# Mutation series on a nanobody against a bacterial NUDIX hydrolase

Target, a bacterial NUDIX hydrolase: MLIRKAGAIILSSDSSDKVGLIYRTKQKDWSFPKGHIESEESSFEAMIREVVEESGLKVKLLQELPDMNYVDSQGNEVLISMYLVKSMDDNNTFGKSGDDVVEWVKIEEVSEILTYENLKKYYREILPIIFSYKSVQE

Starting nanobody (each chain numbered sequentially): QVQLVESGGGLVQAGGSLRLSCAASRSIFSLYIIGWYRQAPGKQRELVADIVTPEYAEYADSVKGRFTIARDNAKNTAYLQMNSLKPEDTAVYYCNAEALTVDEPDLWGQGTQVTVSS

A model of the two together, with the target as the first chain:
Amino acid sequence: MLIRKAGAIILSSDSSDKVGLIYRTKQKDWSFPKGHIESEESSFEAMIREVVEESGLKVKLLQELPDMNYVDSQGNEVLISMYLVKSMDDNNTFGKSGDDVVEWVKIEEVSEILTYENLKKYYREILPIIFSYKSVQE
Amino acid sequence: QVQLVESGGGLVQAGGSLRLSCAASRSIFSLYIIGWYRQAPGKQRELVADIVTPEYAEYADSVKGRFTIARDNAKNTAYLQMNSLKPEDTAVYYCNAEALTVDEPDLWGQGTQVTVSS
Repeated sequence: MLIRKAGAIILSSDSSDKVGLIYRTKQKDWSFPKGHIESEESSFEAMIREVVEESGLKVKLLQELPDMNYVDSQGNEVLISMYLVKSMDDNNTFGKSGDDVVEWVKIEEVSEILTYENLKKYYREILPIIFSYKSVQE
Repeated sequence: QVQLVESGGGLVQAGGSLRLSCAASRSIFSLYIIGWYRQAPGKQRELVADIVTPEYAEYADSVKGRFTIARDNAKNTAYLQMNSLKPEDTAVYYCNAEALTVDEPDLWGQGTQVTVSS
């Protein structure tokens, strides 16, 4: 069975060198915001909704990223449409649910902080794209 | 090119209701945060409500419980239902579309007058 999700890597609202990570307080892990694409939603619409739900942030799209995929514990293929986005206001929390926490982490430190090896590998692959936006702050 | 057109303003007695509509000239609403702002004479324009997805709307404290924003992306239309209106709600109300993509301009309507008499 193919499970479709959407998620984002969030750059700080200033043209700073930080990424927003989600710390899930119950699981005690660090990841990117993501979730299921619901009926009648595009992957872009799902990403916007999941980012608001998990972080409370409103974001603007910078570009699409390569898909992330894996096989879950039940043998389902999971495909995640990924987006690079920029926060409109790092301090916004409206719409956020649950106890999970957003932390702003330097671009260079994100790979060490992410809990899961597949996320670290994915991040390292897309890191050159992120660096191209770090230099566009004039 | 893309235009926002507000309608539904007017004169109403305190305690009454109005429903504002905002329609876009093209099928693009899903790429925007839709909001309503208002400006009373001599005051700064202030956010009344915005709606990111049909599930996530936020409101100014002064209108919570009285106003409801909704959006219908298929019809490129957003609505502001205003109940229990007060004289202090008197203002020009503007529809705004804030782009969810970089390099796209935000959009503003021309405004519609709402006047609440005591």

All structures and outcomes here were computed, and none was measured.

## L100N

Leu100, in the binder's CDR3, was changed to asparagine. The leucine had rested against target Phe44 and Ile48, while its backbone hydrogen-bonded to the backbone of target Leu61.

The variant ranked far lower than the starting design, which remained the baseline. The model could not place it with confidence. Asparagine is close to leucine in size but polar, so the likely cost was putting an amide against two hydrophobic side chains that could not satisfy it.

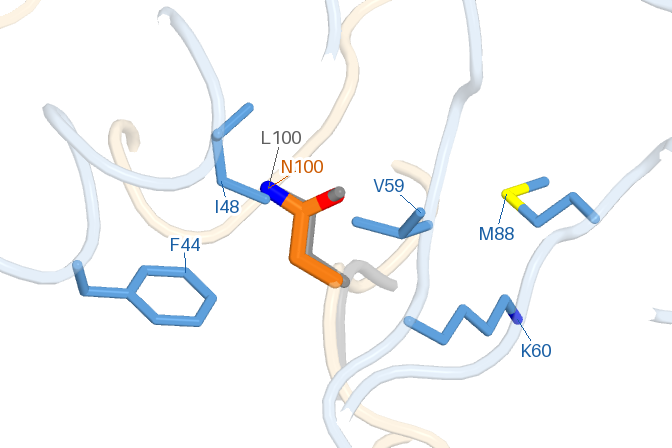
L100N beside target Phe44, Ile48, Val59, Lys60 and Met88, with the old side chain in gray, the new one in orange and target residues in blue. The close-ups each come from a single predicted structure, whose polar contacts are dashed; only those that persist from model to model count as bonds in the text.

## Y56W + T101P

Tryptophan replaced Tyr56 in CDR2, and proline replaced Thr101 in CDR3. The tyrosine had touched target Arg49, Val52, Glu53 and Gly95, with a hydrogen bond to Glu53. The threonine had lain against target Leu61.

The pair gave a large predicted loss and was dropped. No reliable pose emerged, and neither mutation was tested alone. Proline may have distorted the stretch between binder residues 100 and 102, both of which bonded to the target backbone, or the bulkier tryptophan may have fitted poorly.

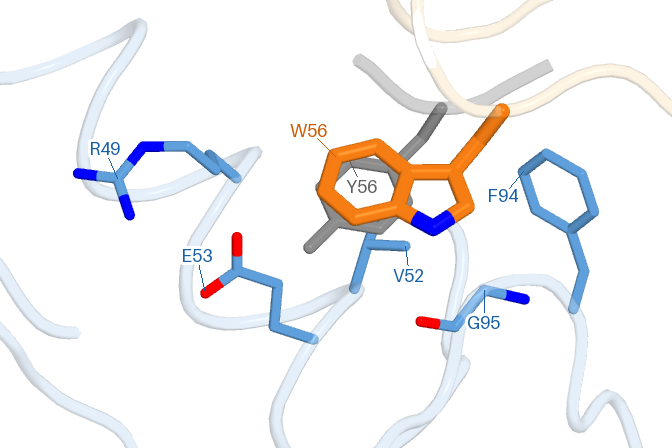
Y56W with target Arg49, Val52, Glu53, Phe94 and Gly95.

## Y56R

Binder Tyr56 became arginine. This removed the ring that had contacted target Arg49, Val52, Glu53 and Gly95, from a residue that had also hydrogen-bonded to Glu53.

By the model, this variant was less likely to bind, and the baseline stood. Its pose was uncertain. Arginine could in principle pair with target Glu53, but it may have been penalized for giving up aromatic packing and bringing a positive charge near target Arg49.

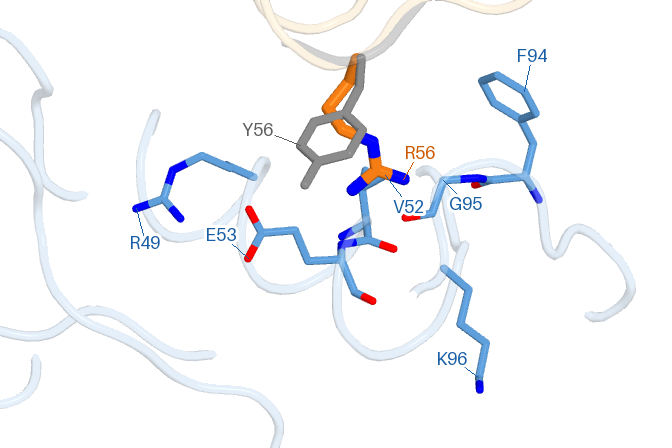
Y56R laid onto the earlier design's pose, with target Arg49, Val52, Glu53, Phe94, Gly95 and Lys96.

## L100F

Phenylalanine took the place of binder Leu100, the residue seated on target Phe44 and Ile48 and bonded through its backbone to target Leu61.

The result was a predicted loss, and leucine stayed. There was no trustworthy complex to inspect. The loss was smaller than with asparagine, suggesting that hydrophobic character helped here but that a broad, rigid ring suited the space less well than an aliphatic chain.

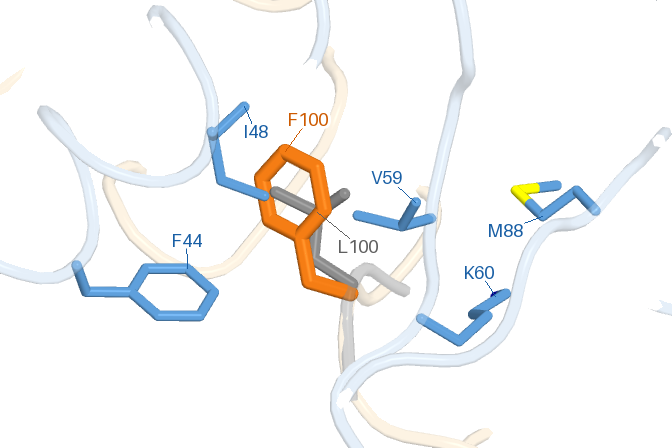
L100F with target Phe44, Ile48, Val59, Lys60 and Met88.

## E55W

Glu55 in CDR2, which had only grazed target Arg49, was mutated to tryptophan.

The variant ranked lower and was set aside. The model did not settle on a binding mode, and so faint an original contact did not explain the result. One possibility was that the glutamate's negative charge had favored the nearby arginine even without a steady salt bridge.

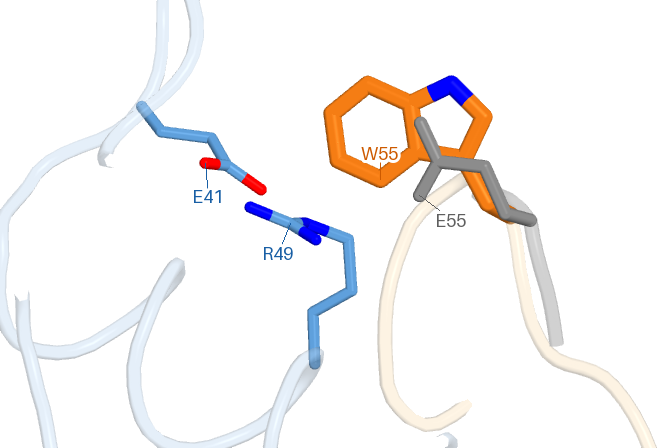
E55W with target Glu41 and Arg49.

## A99S + L100M

Two CDR3 neighbors changed together, Ala99 to serine and Leu100 to methionine. The alanine had brushed target Lys60 and Met88. The leucine had covered target Phe44 and Ile48 and made its backbone bond to Leu61.

This variant ranked higher and became the baseline. The contacts were essentially the same: Met100 kept the packing and the backbone bond, and Ser99 met Lys60 and Met88 only lightly. They therefore did not account for the gain, and neither mutation could be credited alone. Methionine, being hydrophobic yet flexible, may have adapted to a surface that suited neither asparagine nor phenylalanine.

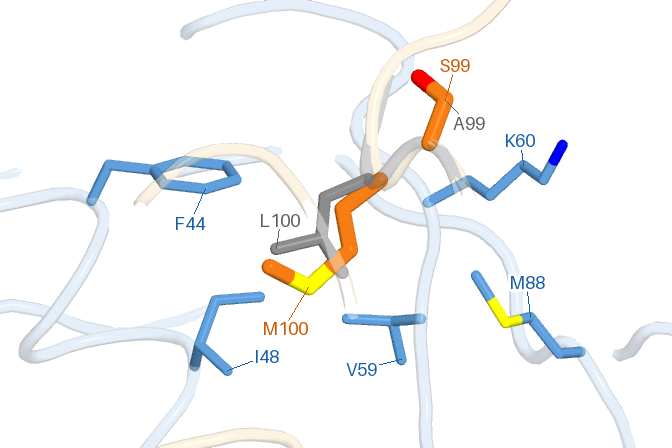
A99S + L100M with target Phe44, Ile48, Val59, Lys60 and Met88.

## T101I

Binder Thr101, whose packing partner had been target Leu61, was replaced by isoleucine.

The model returned a gain, and the mutation was carried forward. Ile101 still touched Leu61 and also reached target Phe44. Isoleucine shares threonine's beta branching, which favors an extended backbone, but it is larger and has no hydroxyl. It probably preserved the local shape while offering more nonpolar surface to these two residues.

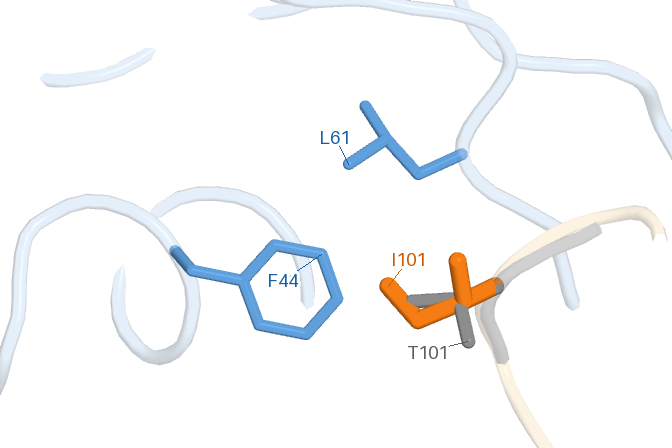
T101I with target Phe44 and Leu61.

## Y56R, revisited

Arginine was tried again at binder position 56. In the current baseline, Tyr56 had lain against target Val52, Phe94 and Gly95 and hydrogen-bonded to the backbone of Phe94.

The ranking was about unchanged, so tyrosine was retained. Arg56 touched target Val52 and Gly95 and bonded to the Gly95 backbone, apparently a fair exchange. The same mutation had been a predicted loss earlier. Perhaps the altered CDR3 made the complex more tolerant, or the charge mattered less now that this position no longer pressed on target Arg49.

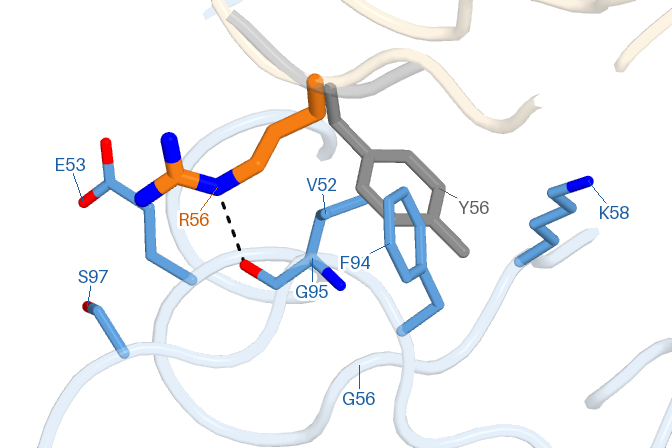
Y56R with target Val52, Glu53, Gly56, Lys58, Phe94, Gly95 and Ser97.

## V52D + S99P

Binder Val52 in CDR2 became aspartate, and Ser99 in CDR3 became proline. The valine had leaned on target Lys58, and in this baseline the serine had made a backbone hydrogen bond to target Lys60.

The model judged the variant far less likely to bind, and it was discarded. It gave no dependable pose. Aspartate might have paired with Lys58, but it could also have been partly buried or repelled by binder Asp50. Proline could have bent CDR3 just ahead of its backbone pairing with the target. The two effects could not be separated.

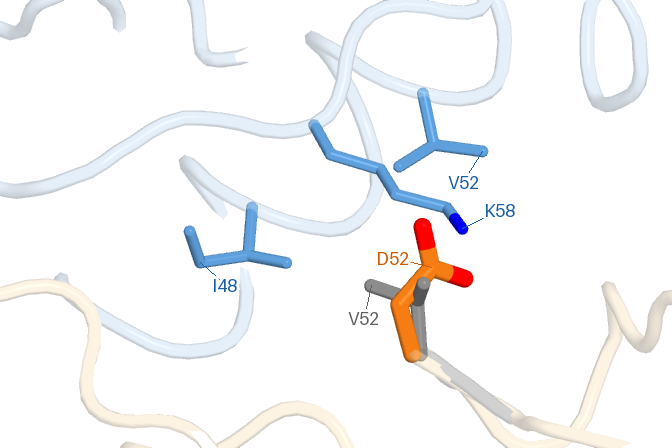
V52D laid onto the earlier design's pose, with target Ile48, Val52 and Lys58.

## I101L

Binder Ile101, in contact with target Phe44 and Leu61, was exchanged for its isomer leucine.

A predicted loss followed, and isoleucine stayed. Leu101 kept the Leu61 contact but no longer reached Phe44, and binder Val102 lost its backbone hydrogen bond to target Leu61. Together with T101I, this suggested that the position benefited from both hydrophobicity and beta branching. Leucine offered the first, threonine the second, and isoleucine both.

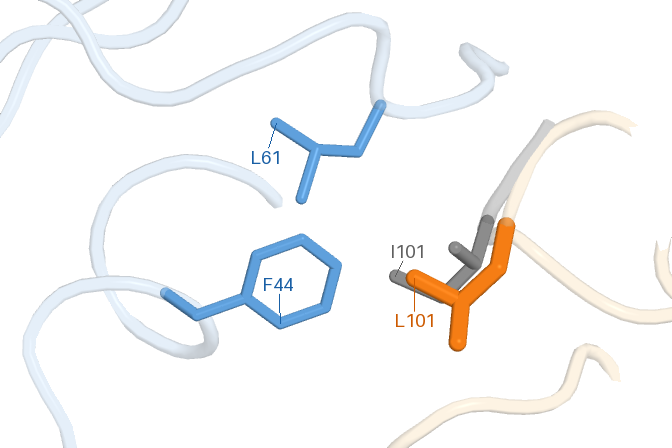
I101L with target Phe44 and Leu61.

## I33Y

Ile33 in CDR1 was mutated to tyrosine. The isoleucine had sat against target Lys58 and Met88.

The variant was more likely to bind, by the model, and became the baseline. Tyr33 kept both contacts, extended to target Ile48 and Val59, and hydrogen-bonded to the Val59 backbone. The longer side chain probably filled unused space while supplying a polar partner for the target's strand.

The surroundings shifted too. Binder Asp50 and Val52 gained contact with target Phe94, and binder Val52 met target Val52. In exchange, binder Tyr56 left target Gly95, binder Glu58 lost its salt bridge to target Lys58, and binder Ile101 left target Phe44. The predicted gain was the net result of these trades.

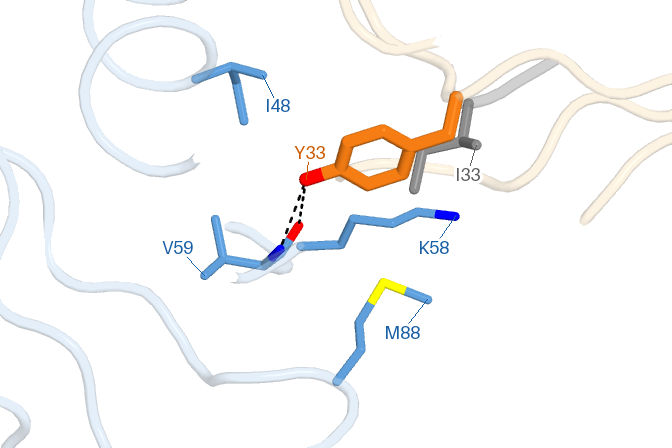
I33Y with target Ile48, Lys58, Val59 and Met88.

## S99W

Tryptophan replaced binder Ser99, which had made a backbone hydrogen bond to target Lys60.

The variant ranked far lower and was not kept. Trp99 made only glancing contact with Lys60, without the hydrogen bond. Binder Glu98 switched its salt bridge from target Lys58 to Lys60, and both it and binder Val102 gained packing on Lys60. In CDR2, Asp50 lost contact with target Phe94, and Glu58 lost its bond to the backbone of target Gly95. The bulky ring seemed to have disturbed contacts across two loops, pointing to a preference for a small residue here.

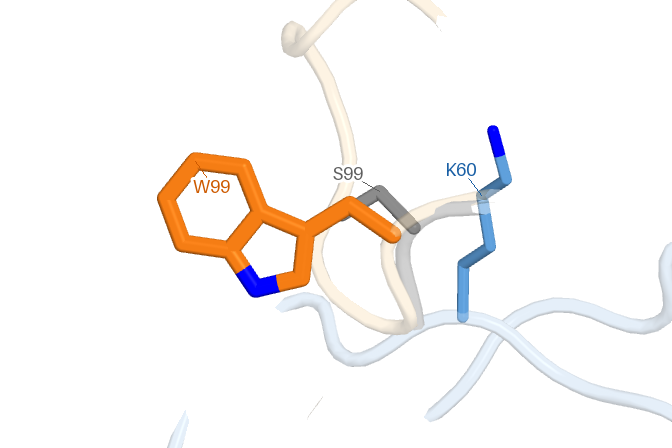
S99W with target Lys60.

## Y56F

Binder Tyr56 was changed to phenylalanine, removing its hydroxyl. At this stage it had touched target Val52, Glu53 and Phe94, with no hydrogen bond.

The prediction was level with the baseline, which was left as it was. Phe56 stayed on target Val52 and Glu53 and touched Gly95 in place of Phe94. The hydroxyl appeared dispensable in this background.

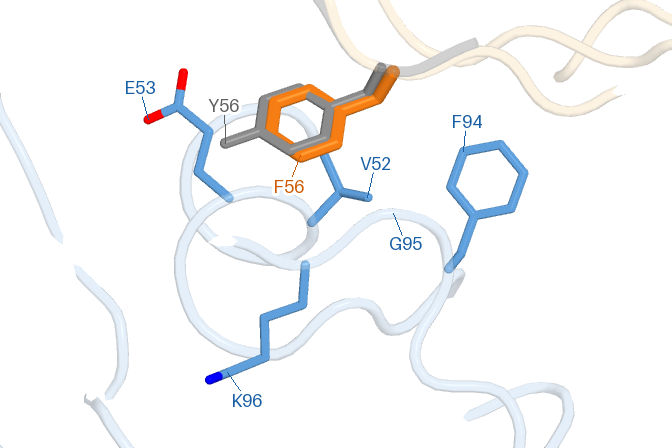
Y56F with target Val52, Glu53, Phe94, Gly95 and Lys96.

## E58M

Methionine replaced Glu58 in CDR2. The glutamate had rested on target Phe94 and hydrogen-bonded to the backbone of target Gly95.

There was no clear predicted gain or loss, and glutamate was retained. Met58 kept the Phe94 contact but not the hydrogen bond. Either that bond contributed little, or more favorable nonpolar packing made up for it.

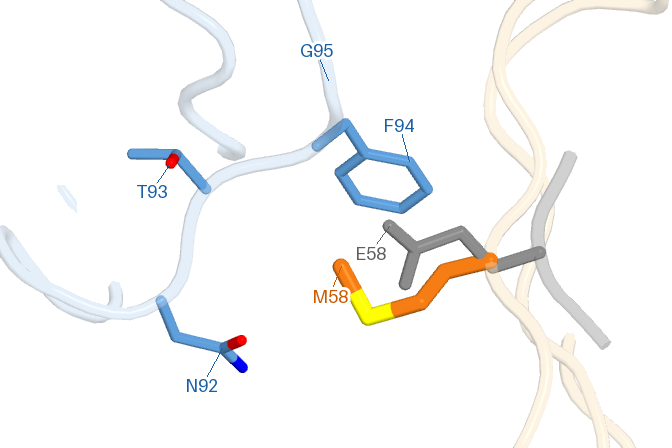
E58M with target Asn92, Thr93, Phe94 and Gly95.

## E104R

Glu104 in CDR3, which had made no lasting contact with the target, was changed to arginine, reversing its charge.

The variant ranked about the same and was not adopted. Arg104 likewise found no steady partner, which probably explained the tolerance. Binder Glu58 lost its bond to the backbone of target Gly95, a further hint that this bond mattered little.

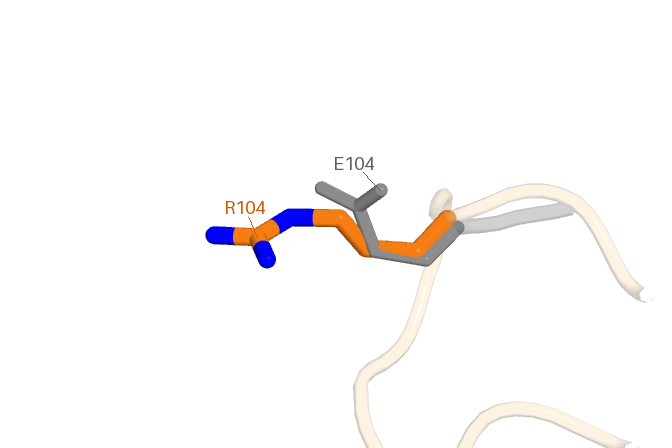
E104R, with no target residue close enough to be drawn.

## Final design

The best design carried I33Y + A99S + L100M + T101I. It ranked far higher than the starting nanobody, and its interface was predicted with confidence.

Final sequence: QVQLVESGGGLVQAGGSLRLSCAASRSIFSLYYIGWYRQAPGKQRELVADIVTPEYAEYADSVKGRFTIARDNAKNTAYLQMNSLKPEDTAVYYCNAESMIVDEPDLWGQGTQVTVSS

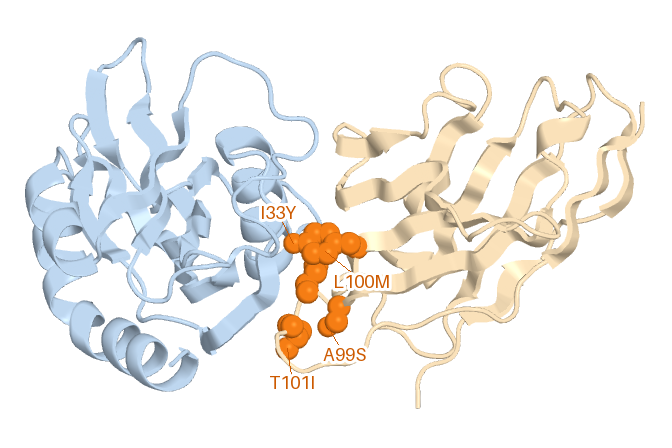
The whole final complex, with the target in pale blue, the binder in pale orange and the side chains that differ from the start as orange spheres.

## What the predictions favored

The predictions favored a hydrophobic CDR3 segment laid over target Phe44, Ile48, Leu61 and Leu62, with binder residues 100 and 102 bonded backbone to backbone with Leu61. Position 100 suited leucine or methionine, although methionine was only introduced together with Ser99. Position 101 did best with hydrophobic, beta-branched isoleucine, and position 99 with a small residue such as alanine or serine.

In CDR1, the model preferred tyrosine at 33, where it spanned target Ile48, Lys58, Val59 and Met88 and bonded to the Val59 backbone. Acidic binder residues met the target's lysines in the final model, Asp50 and Glu98 pairing with Lys58 and Asp106 with Lys60, though none of the three was mutated. Binder positions 56, 58 and 104 tolerated the changes tried in later baselines, but arginine at 56 was a predicted loss in the starting design.

The predictions argued against asparagine or phenylalanine at binder position 100, leucine at 101, and tryptophan at 55 or 99. Proline at 99 or 101, aspartate at 52 and tryptophan at 56 also warranted caution, though each appeared only in a double mutant with a large predicted loss.